# An antibody Fv against the Staufen DRBM domain

The target was the DRBM domain of the maternal effect protein Staufen from *Drosophila melanogaster*.

Target sequence: TPMCLVNELARYNKITHQYRLTEERGPAHCKTFTVTLMLGDEEYSADGFKIKKAQHLAASKAIEETMY

Starting design: VH: QVQLVQSGAEVKKPGASVKVSCKASGYDITYYDINWMRQAPGQGLEWMGWILPELGFTTYADKFQGRVTFTLDTSISTAYMELSRLRSDDTAVYYCARGRGDIDDALDYWGQGTLVTVSS VL: DVVMTQSPLSLPVTLGQPASISCRSSQSLVDSDGDNDLHWYLQKPGQSPQLLIYLASNRASGVPDRFSGSGSGTDFTLKISRVEAEDVGVYYCMQDIQIRLTFGQGTKLEIK

Modelled complex:
Amino acid sequence: TPMCLVNELARYNKITHQYRLTEERGPAHCKTFTVTLMLGDEEYSADGFKIKKAQHLAASKAIEETMY
Amino acid sequence: QVQLVQSGAEVKKPGASVKVSCKASGYDITYYDINWMRQAPGQGLEWMGWILPELGFTTYADKFQGRVTFTLDTSISTAYMELSRLRSDDTAVYYCARGRGDIDDALDYWGQGTLVTVSS
Amino acid sequence: DVVMTQSPLSLPVTLGQPASISCRSSQSLVDSDGDNDLHWYLQKPGQSPQLLIYLASNRASGVPDRFSGSGSGTDFTLKISRVEAEDVGVYYCMQDIQIRLTFGQGTKLEIK
Repeated sequence: TPMCLVNELARYNKITHQYRLTEERGPAHCKTFTVTLMLGDEEYSADGFKIKKAQHLAASKAIEETMY
Repeated sequence: QVQLVQSGAEVKKPGASVKVSCKASGYDITYYDINWMRQAPGQGLEWMGWILPELGFTTYADKFQGRVTFTLDTSISTAYMELSRLRSDDTAVYYCARGRGDIDDALDYWGQGTLVTVSS
Repeated sequence: DVVMTQSPLSLPVTLGQPASISCRSSQSLVDSDGDNDLHWYLQKPGQSPQLLIYLASNRASGVPDRFSGSGSGTDFTLKISRVEAEDVGVYYCMQDIQIRLTFGQGTKLEIK
């Protein structure tokens, strides 16, 4: 999974990683969430109607785009 | 292999609190959310909320906001649900269940259920 | 919240005959990947619920192929091609399109 891959990549490169819920927008029953992944000095954000989805997308973006 | 084992049945008086445990085995609990449901006698399933371990994020159904707290002890792979200020209509079987995937929350493994009886 | 409406609520079926259960949602369950975030569970008498179908049409591990799910958007169907005695119980649909999950009311399947 992308989250597992981010964890392994961070360990291999001896860098930190952290997910944060950075924004939530909209009414309580229809919120959009933004999760931001901090991977070393890189930052990847993604949106979703579910926090799990936003988290997954942020990790996927990192795996595709990371310099590490 | 994946298994969720809940604590035993409880009998409580109105106004008390109850804390139900859900011990996970056979997988790494940090990558899967835990959902809590209840089922009153003869009634359908009611979602109470979930906890997502990596973020520490919790969401509670509106009905339970202010009365329920979910916690997680990853060192012993155990999730907890505490419901306070109990009333007789809180009598139900309480279930924990795992959301199966990265992106969907189909509940693929369920605990055996914990009967909480609130008697006046 | 997303309202899930099942029909029928009571379903007597003759052993060996097909059964069909409907689930309708108050809003579309199609997510950003194009998947339908709709799942089916069976709760046999005296047991915890068990997952039957996930993402509208995928059978969970160990579920017999006589169970199938279909539908998209707001209208979904669970079918049992030939009902067996072990299929007795209450069937629930559930959505997870957003952060809050909701269940249908349940459909009680009985052999008659």

Every structure and binding outcome described here was predicted by computation, not measured.

## The two CDR3 loops

The first variant combined H:G99→S, H:R100→L, H:D102→T and L:R100→L (H: and L: mark the heavy and light chains, each numbered sequentially; target residues have no prefix). These swaps were predicted to hinder binding. H:D102 had rested against T1 and hydrogen-bonded to H56, but the variant could not be placed reliably, so its contacts offered no explanation. The starting design remained the current lead.

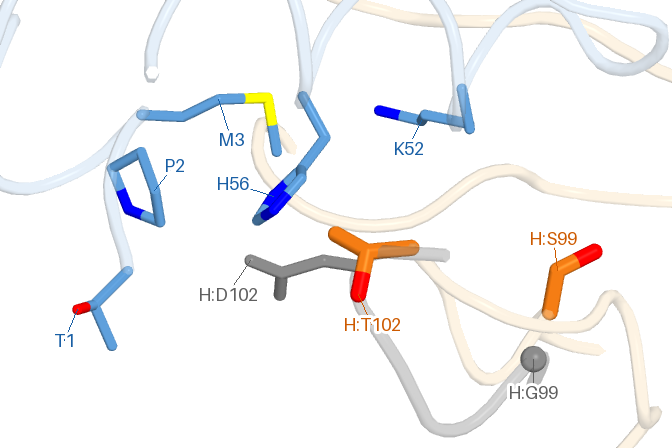
H:D102→T and H:G99→S near T1, K52 and H56, with old side chains gray, new ones orange and target residues blue. These views use one predicted model apiece and draw its polar contacts as dashes; the text goes by what most predictions agree on, which may be fewer bonds.

Swapping in H:R100→I, L:A56→G, L:I99→L and L:L101→R gave a stronger predicted binder, which became the current lead. Only L:L99 touched the target steadily, covering hydrophobic F33 and I51 as isoleucine had. Elsewhere, H:W50 settled against K52 and L:Q98 against H29, suggesting an indirect gain in fit that no single swap could claim.

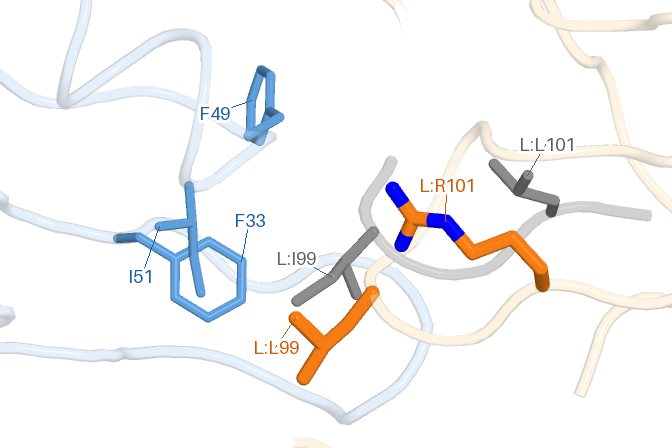
L:I99→L and L:L101→R with F33, F49 and I51.

Once H:T58→I, H:D102→P and H:D104→E were introduced, the modelled interaction strengthened, and all were kept. Proline gave up the hydrogen bond to H56 and leaned on T1, while H:E104 preserved a backbone hydrogen bond to K52. H:D105 gained a salt bridge to K50, perhaps because a stiffer loop presented it better.

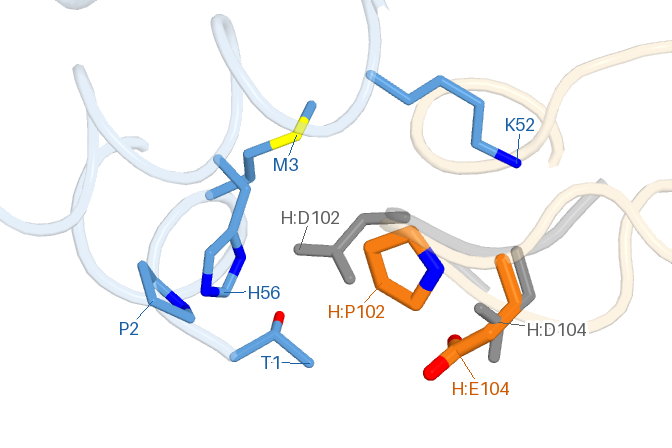
H:D102→P and H:D104→E with T1, K52 and H56.

For this binder, H:T30→I, H:I100→R and H:P102→D were computed to be roughly binding-neutral and were not adopted. Arginine added a backbone hydrogen bond to K52, but aspartate only grazed T1, and H:Y31 and H:E54 drew away from M3. Gains and losses may have cancelled.

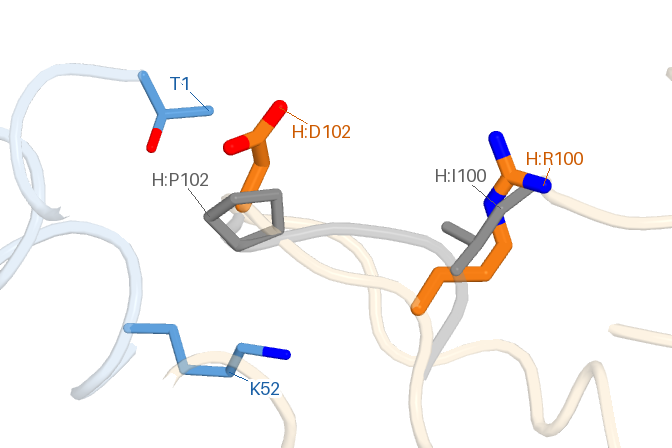
H:P102→D and H:I100→R with T1 and K52.

The swaps H:I34→L, L:V30→L, L:G56→A and L:L99→I left a weaker predicted binder, so the current lead stood. The restored isoleucine still covered F33 and I51, and the other swapped residues made little or no contact. The cost may have arisen farther away, where H:Y31 lost its hydrogen bond to N7 and H:W50 left K52.

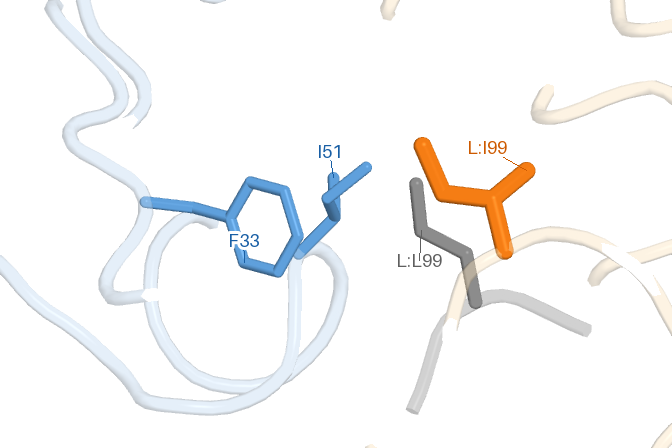
L:L99→I with F33 and I51.

With H:T30→I, H:G99→S and L:R100→K in place, the predicted interaction strengthened, making this variant the current lead. Glycine had scarcely reached K52, whereas serine hydrogen-bonded to it. H:I30 only brushed N7, and L:K100 made no lasting contact. A small hydroxyl beside the lysine was thus a plausible source of the gain, though it was never tested alone.

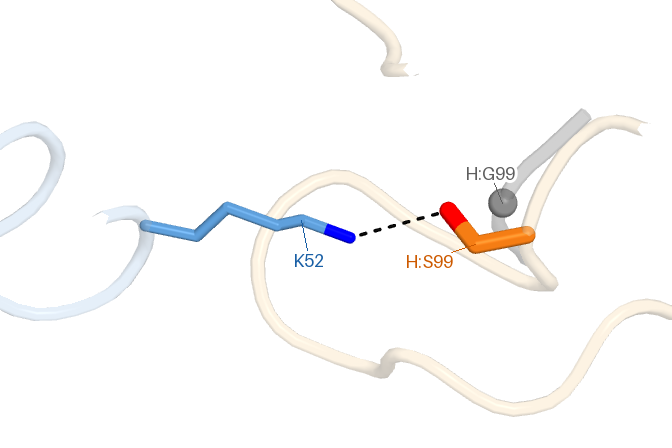
H:G99→S with K52.

## The heavy chain beside the target's N-terminus

Together, H:Y31→D, H:G56→D and H:D108→A helped predicted binding slightly and were carried forward. H:D31 kept the hydrogen bond to N7 while surrendering tyrosine's packing against M3 and C4, suggesting that the ring was dispensable. The other two sites had no steady target partner, although neighbouring H:L55 gained contact with Q55.

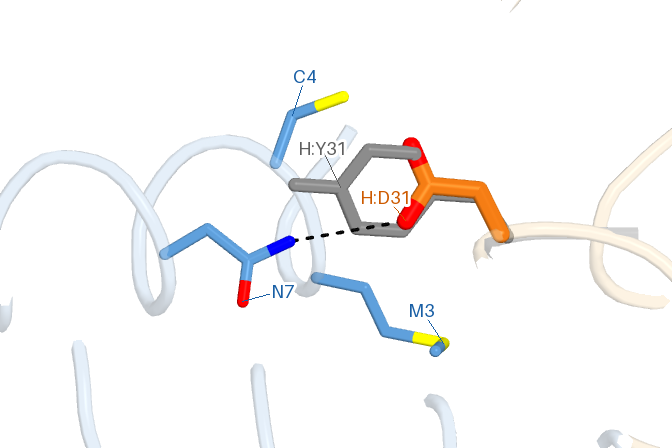
H:Y31→D with M3, C4 and N7.

Swapping in H:D56→G, H:S99→G, H:P102→D and L:K100→P produced a weaker binder in the model, and the variant was set aside. H:D102 recovered its hydrogen bond to H56, but glycine could not replace serine's bond to K52. Hydrophobic contact also thinned as H:L52 left I51 and H:L55 left V35, and these losses probably outweighed the gains.

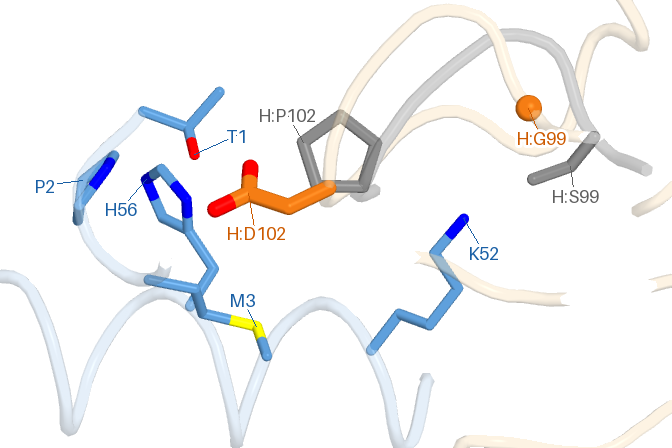
H:P102→D and H:S99→G with T1, K52 and H56.

## Around K50, I51 and K52

After L:D31→Y, L:D96→T and L:Q98→H were introduced, the computed interaction weakened, and the current lead was retained. Tyrosine spread across H29, K31 and F49, hydrogen-bonding to the backbone of the latter two. However, threonine lost both the salt bridge and the backbone hydrogen bond that L:D96 had made to K50, and histidine lost most of glutamine's contact with A28 and H29. The added surface apparently could not compensate.

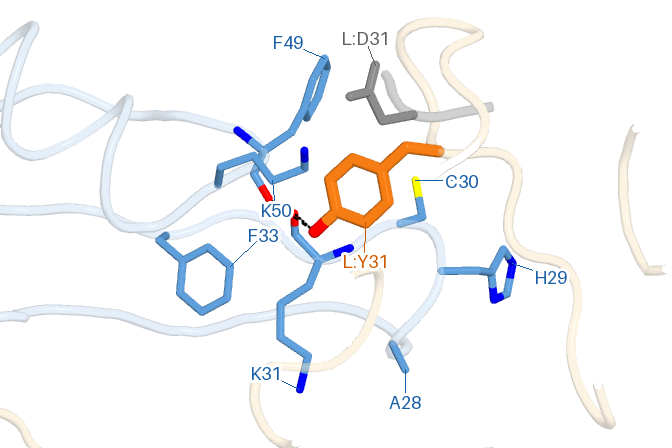
L:D31→Y with H29, K31, F49 and K50.

The combination of H:D31→Y, H:D33→N and L:Q98→G was predicted to hinder binding and was dropped. Asparagine still lay against K52 but, being neutral, could not form aspartate's salt bridge. Glycine gave up the packing on H29, and both H:W50 and H:L52 withdrew from I51. Any of these losses might have outweighed tyrosine's renewed contact with C4.

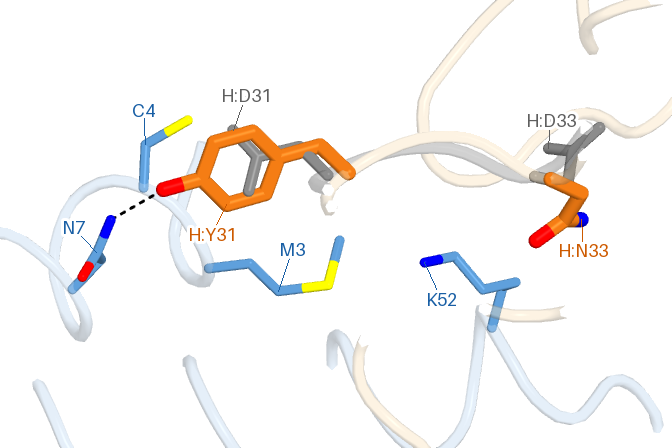
H:D31→Y and H:D33→N with C4, N7 and K52.

Swapping in H:L52→E, H:E54→I and H:S99→E left a far weaker predicted binder, which was discarded. Both new glutamates formed salt bridges to K52, and isoleucine maintained contact with Y19. Yet the packing of H:L52 and H:W50 against I51 and K52 disappeared. Lysine has a hydrocarbon stem as well as a charged tip, and with H:D33 and H:D105 already serving the tip, extra acids probably made a poor exchange for nonpolar cover.

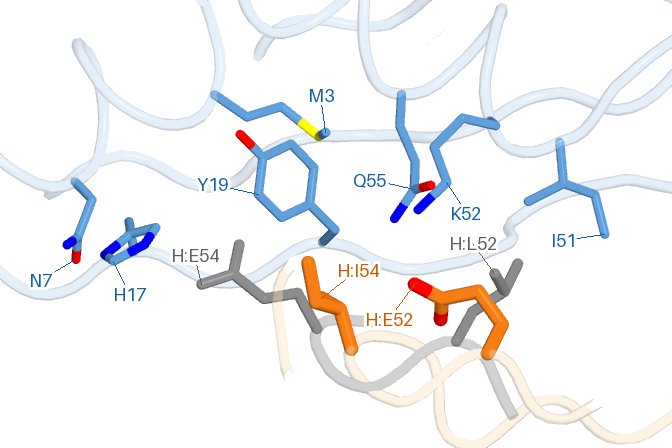
H:E54→I and H:L52→E with Y19, I51 and K52.

Once H:I58→T, H:P102→D, H:E104→D and L:Q98→G were made, the modelled interaction weakened, and none was kept. H:D102 again bonded to H56, and H:D104 held the backbone bond to K52. The evident loss was glutamine's packing against A28 and H29. Removing proline might also have loosened the heavy-chain loop, but the contacts did not settle the cause.

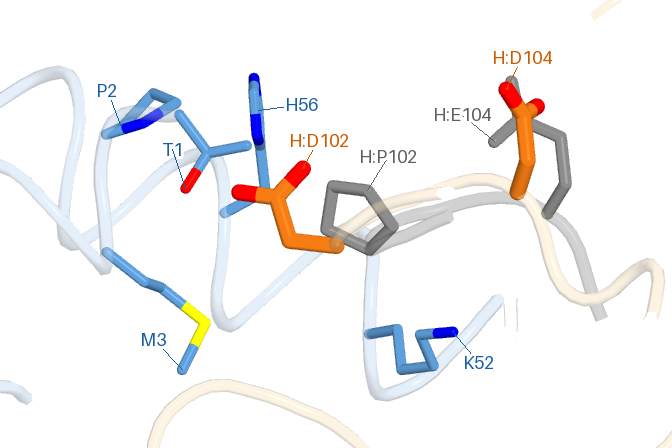
H:P102→D and H:E104→D with T1, K52 and H56.

For this binder, H:S99→E, H:D105→E and L:S32→K were expected to hinder binding, leaving the current lead unchanged. H:D105 had bridged both K50 and K52, whereas the longer glutamate paired only with K50. H:E99 formed a salt bridge to K52 and L:K32 hydrogen-bonded to T32, but H:W50 lost I51. As in the earlier variant with H:E99, a new charge pair seemed to come at the expense of packing.

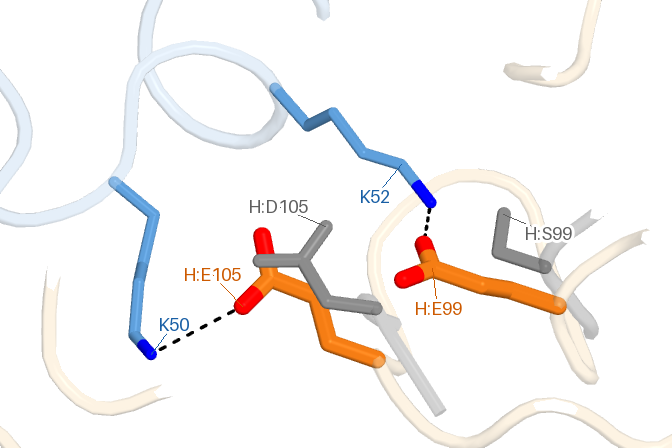
H:D105→E and H:S99→E with K50 and K52.

## The light-chain acids facing K50 and K53

The swaps H:S99→Q, L:D33→E and L:D96→W yielded a much weaker computed binder and were rejected. Glutamate preserved the salt bridge to K53, but tryptophan merely lay against K50, without aspartate's charge pairing or backbone bond. Glutamine lost serine's bond to K52, and H:W50 came away from I51 and K52. Bulkier residues apparently suited these closely held lysines poorly.

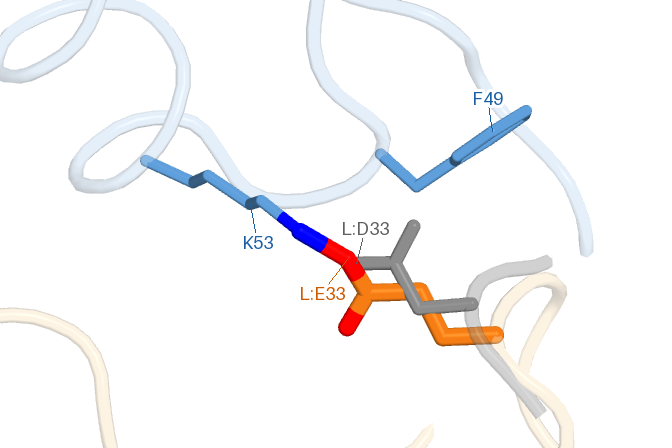
L:D33→E with F49 and K53.

When H:W50→M, L:D33→V and L:D96→E were introduced, the predicted interaction weakened greatly, and the current lead stayed. Methionine made no steady contact where tryptophan's broad ring had covered I51 and K52. Valine traded the salt bridge to K53 for contact with F49, while glutamate kept the bridge to K50 but lost the backbone bond. L:D31 and L:D35 picked up bridges to K50 and K53, suggesting that charge pairing alone could not make up for the lost fit.

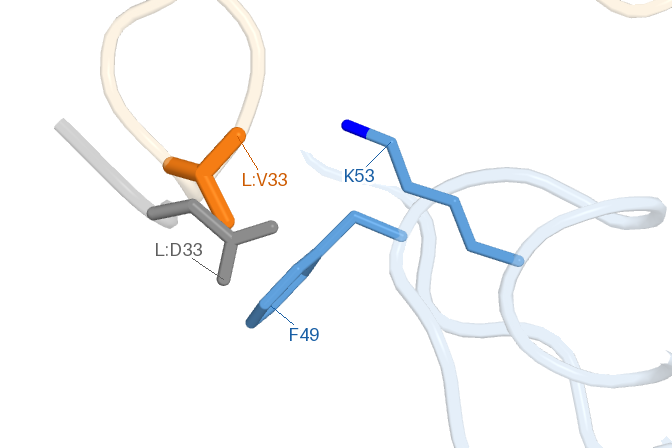
L:D33→V with F49 and K53.

## The whole interface

The best design was the variant that introduced H:Y31→D, H:G56→D and H:D108→A. It also carried H:T30→I, H:T58→I, H:G99→S, H:R100→I, H:D102→P, H:D104→E, L:A56→G, L:I99→L, L:R100→K and L:L101→R. It was predicted to bind far better than the starting design, with moderate confidence in the modelled interface.

Final design: VH: QVQLVQSGAEVKKPGASVKVSCKASGYDIIDYDINWMRQAPGQGLEWMGWILPELDFITYADKFQGRVTFTLDTSISTAYMELSRLRSDDTAVYYCARSIGPIEDALAYWGQGTLVTVSS VL: DVVMTQSPLSLPVTLGQPASISCRSSQSLVDSDGDNDLHWYLQKPGQSPQLLIYLGSNRASGVPDRFSGSGSGTDFTLKISRVEAEDVGVYYCMQDIQLKRTFGQGTKLEIK

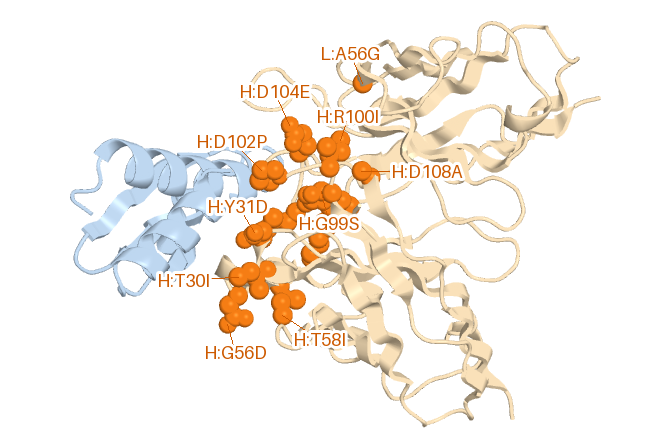
The final complex, with the target pale blue, the binder pale orange and side chains that differ from the start as orange spheres.

The predictions favored a binder that met K50, K52 and K53 with short acids: H:D33 and H:D105 at K52; L:D37, L:D96 and H:D105 at K50; and L:D33 at K53. Small, polar H:S99 and backbone hydrogen bonds from the same loop completed the setting for K52.

They also favored nonpolar cover beside those charges, with aromatic H:W50 and H:F57 and aliphatic H:L52 and H:L55 around I51, H:I103 against K53 and H56, and L:L99 on F33. At the edges, the preferred design had a hydrogen-bonding partner for N7 in H:D31, a rigid H:P102 beside T1, and L:Q98 reaching A28 and H29.

Because swaps always came in groups, the warnings for individual positions remained inferences. The predictions disfavored variants that replaced L:D96, neutralized H:D33, enlarged H:S99, or gave up the packing of H:W50 and H:L52, even when new salt bridges appeared in return.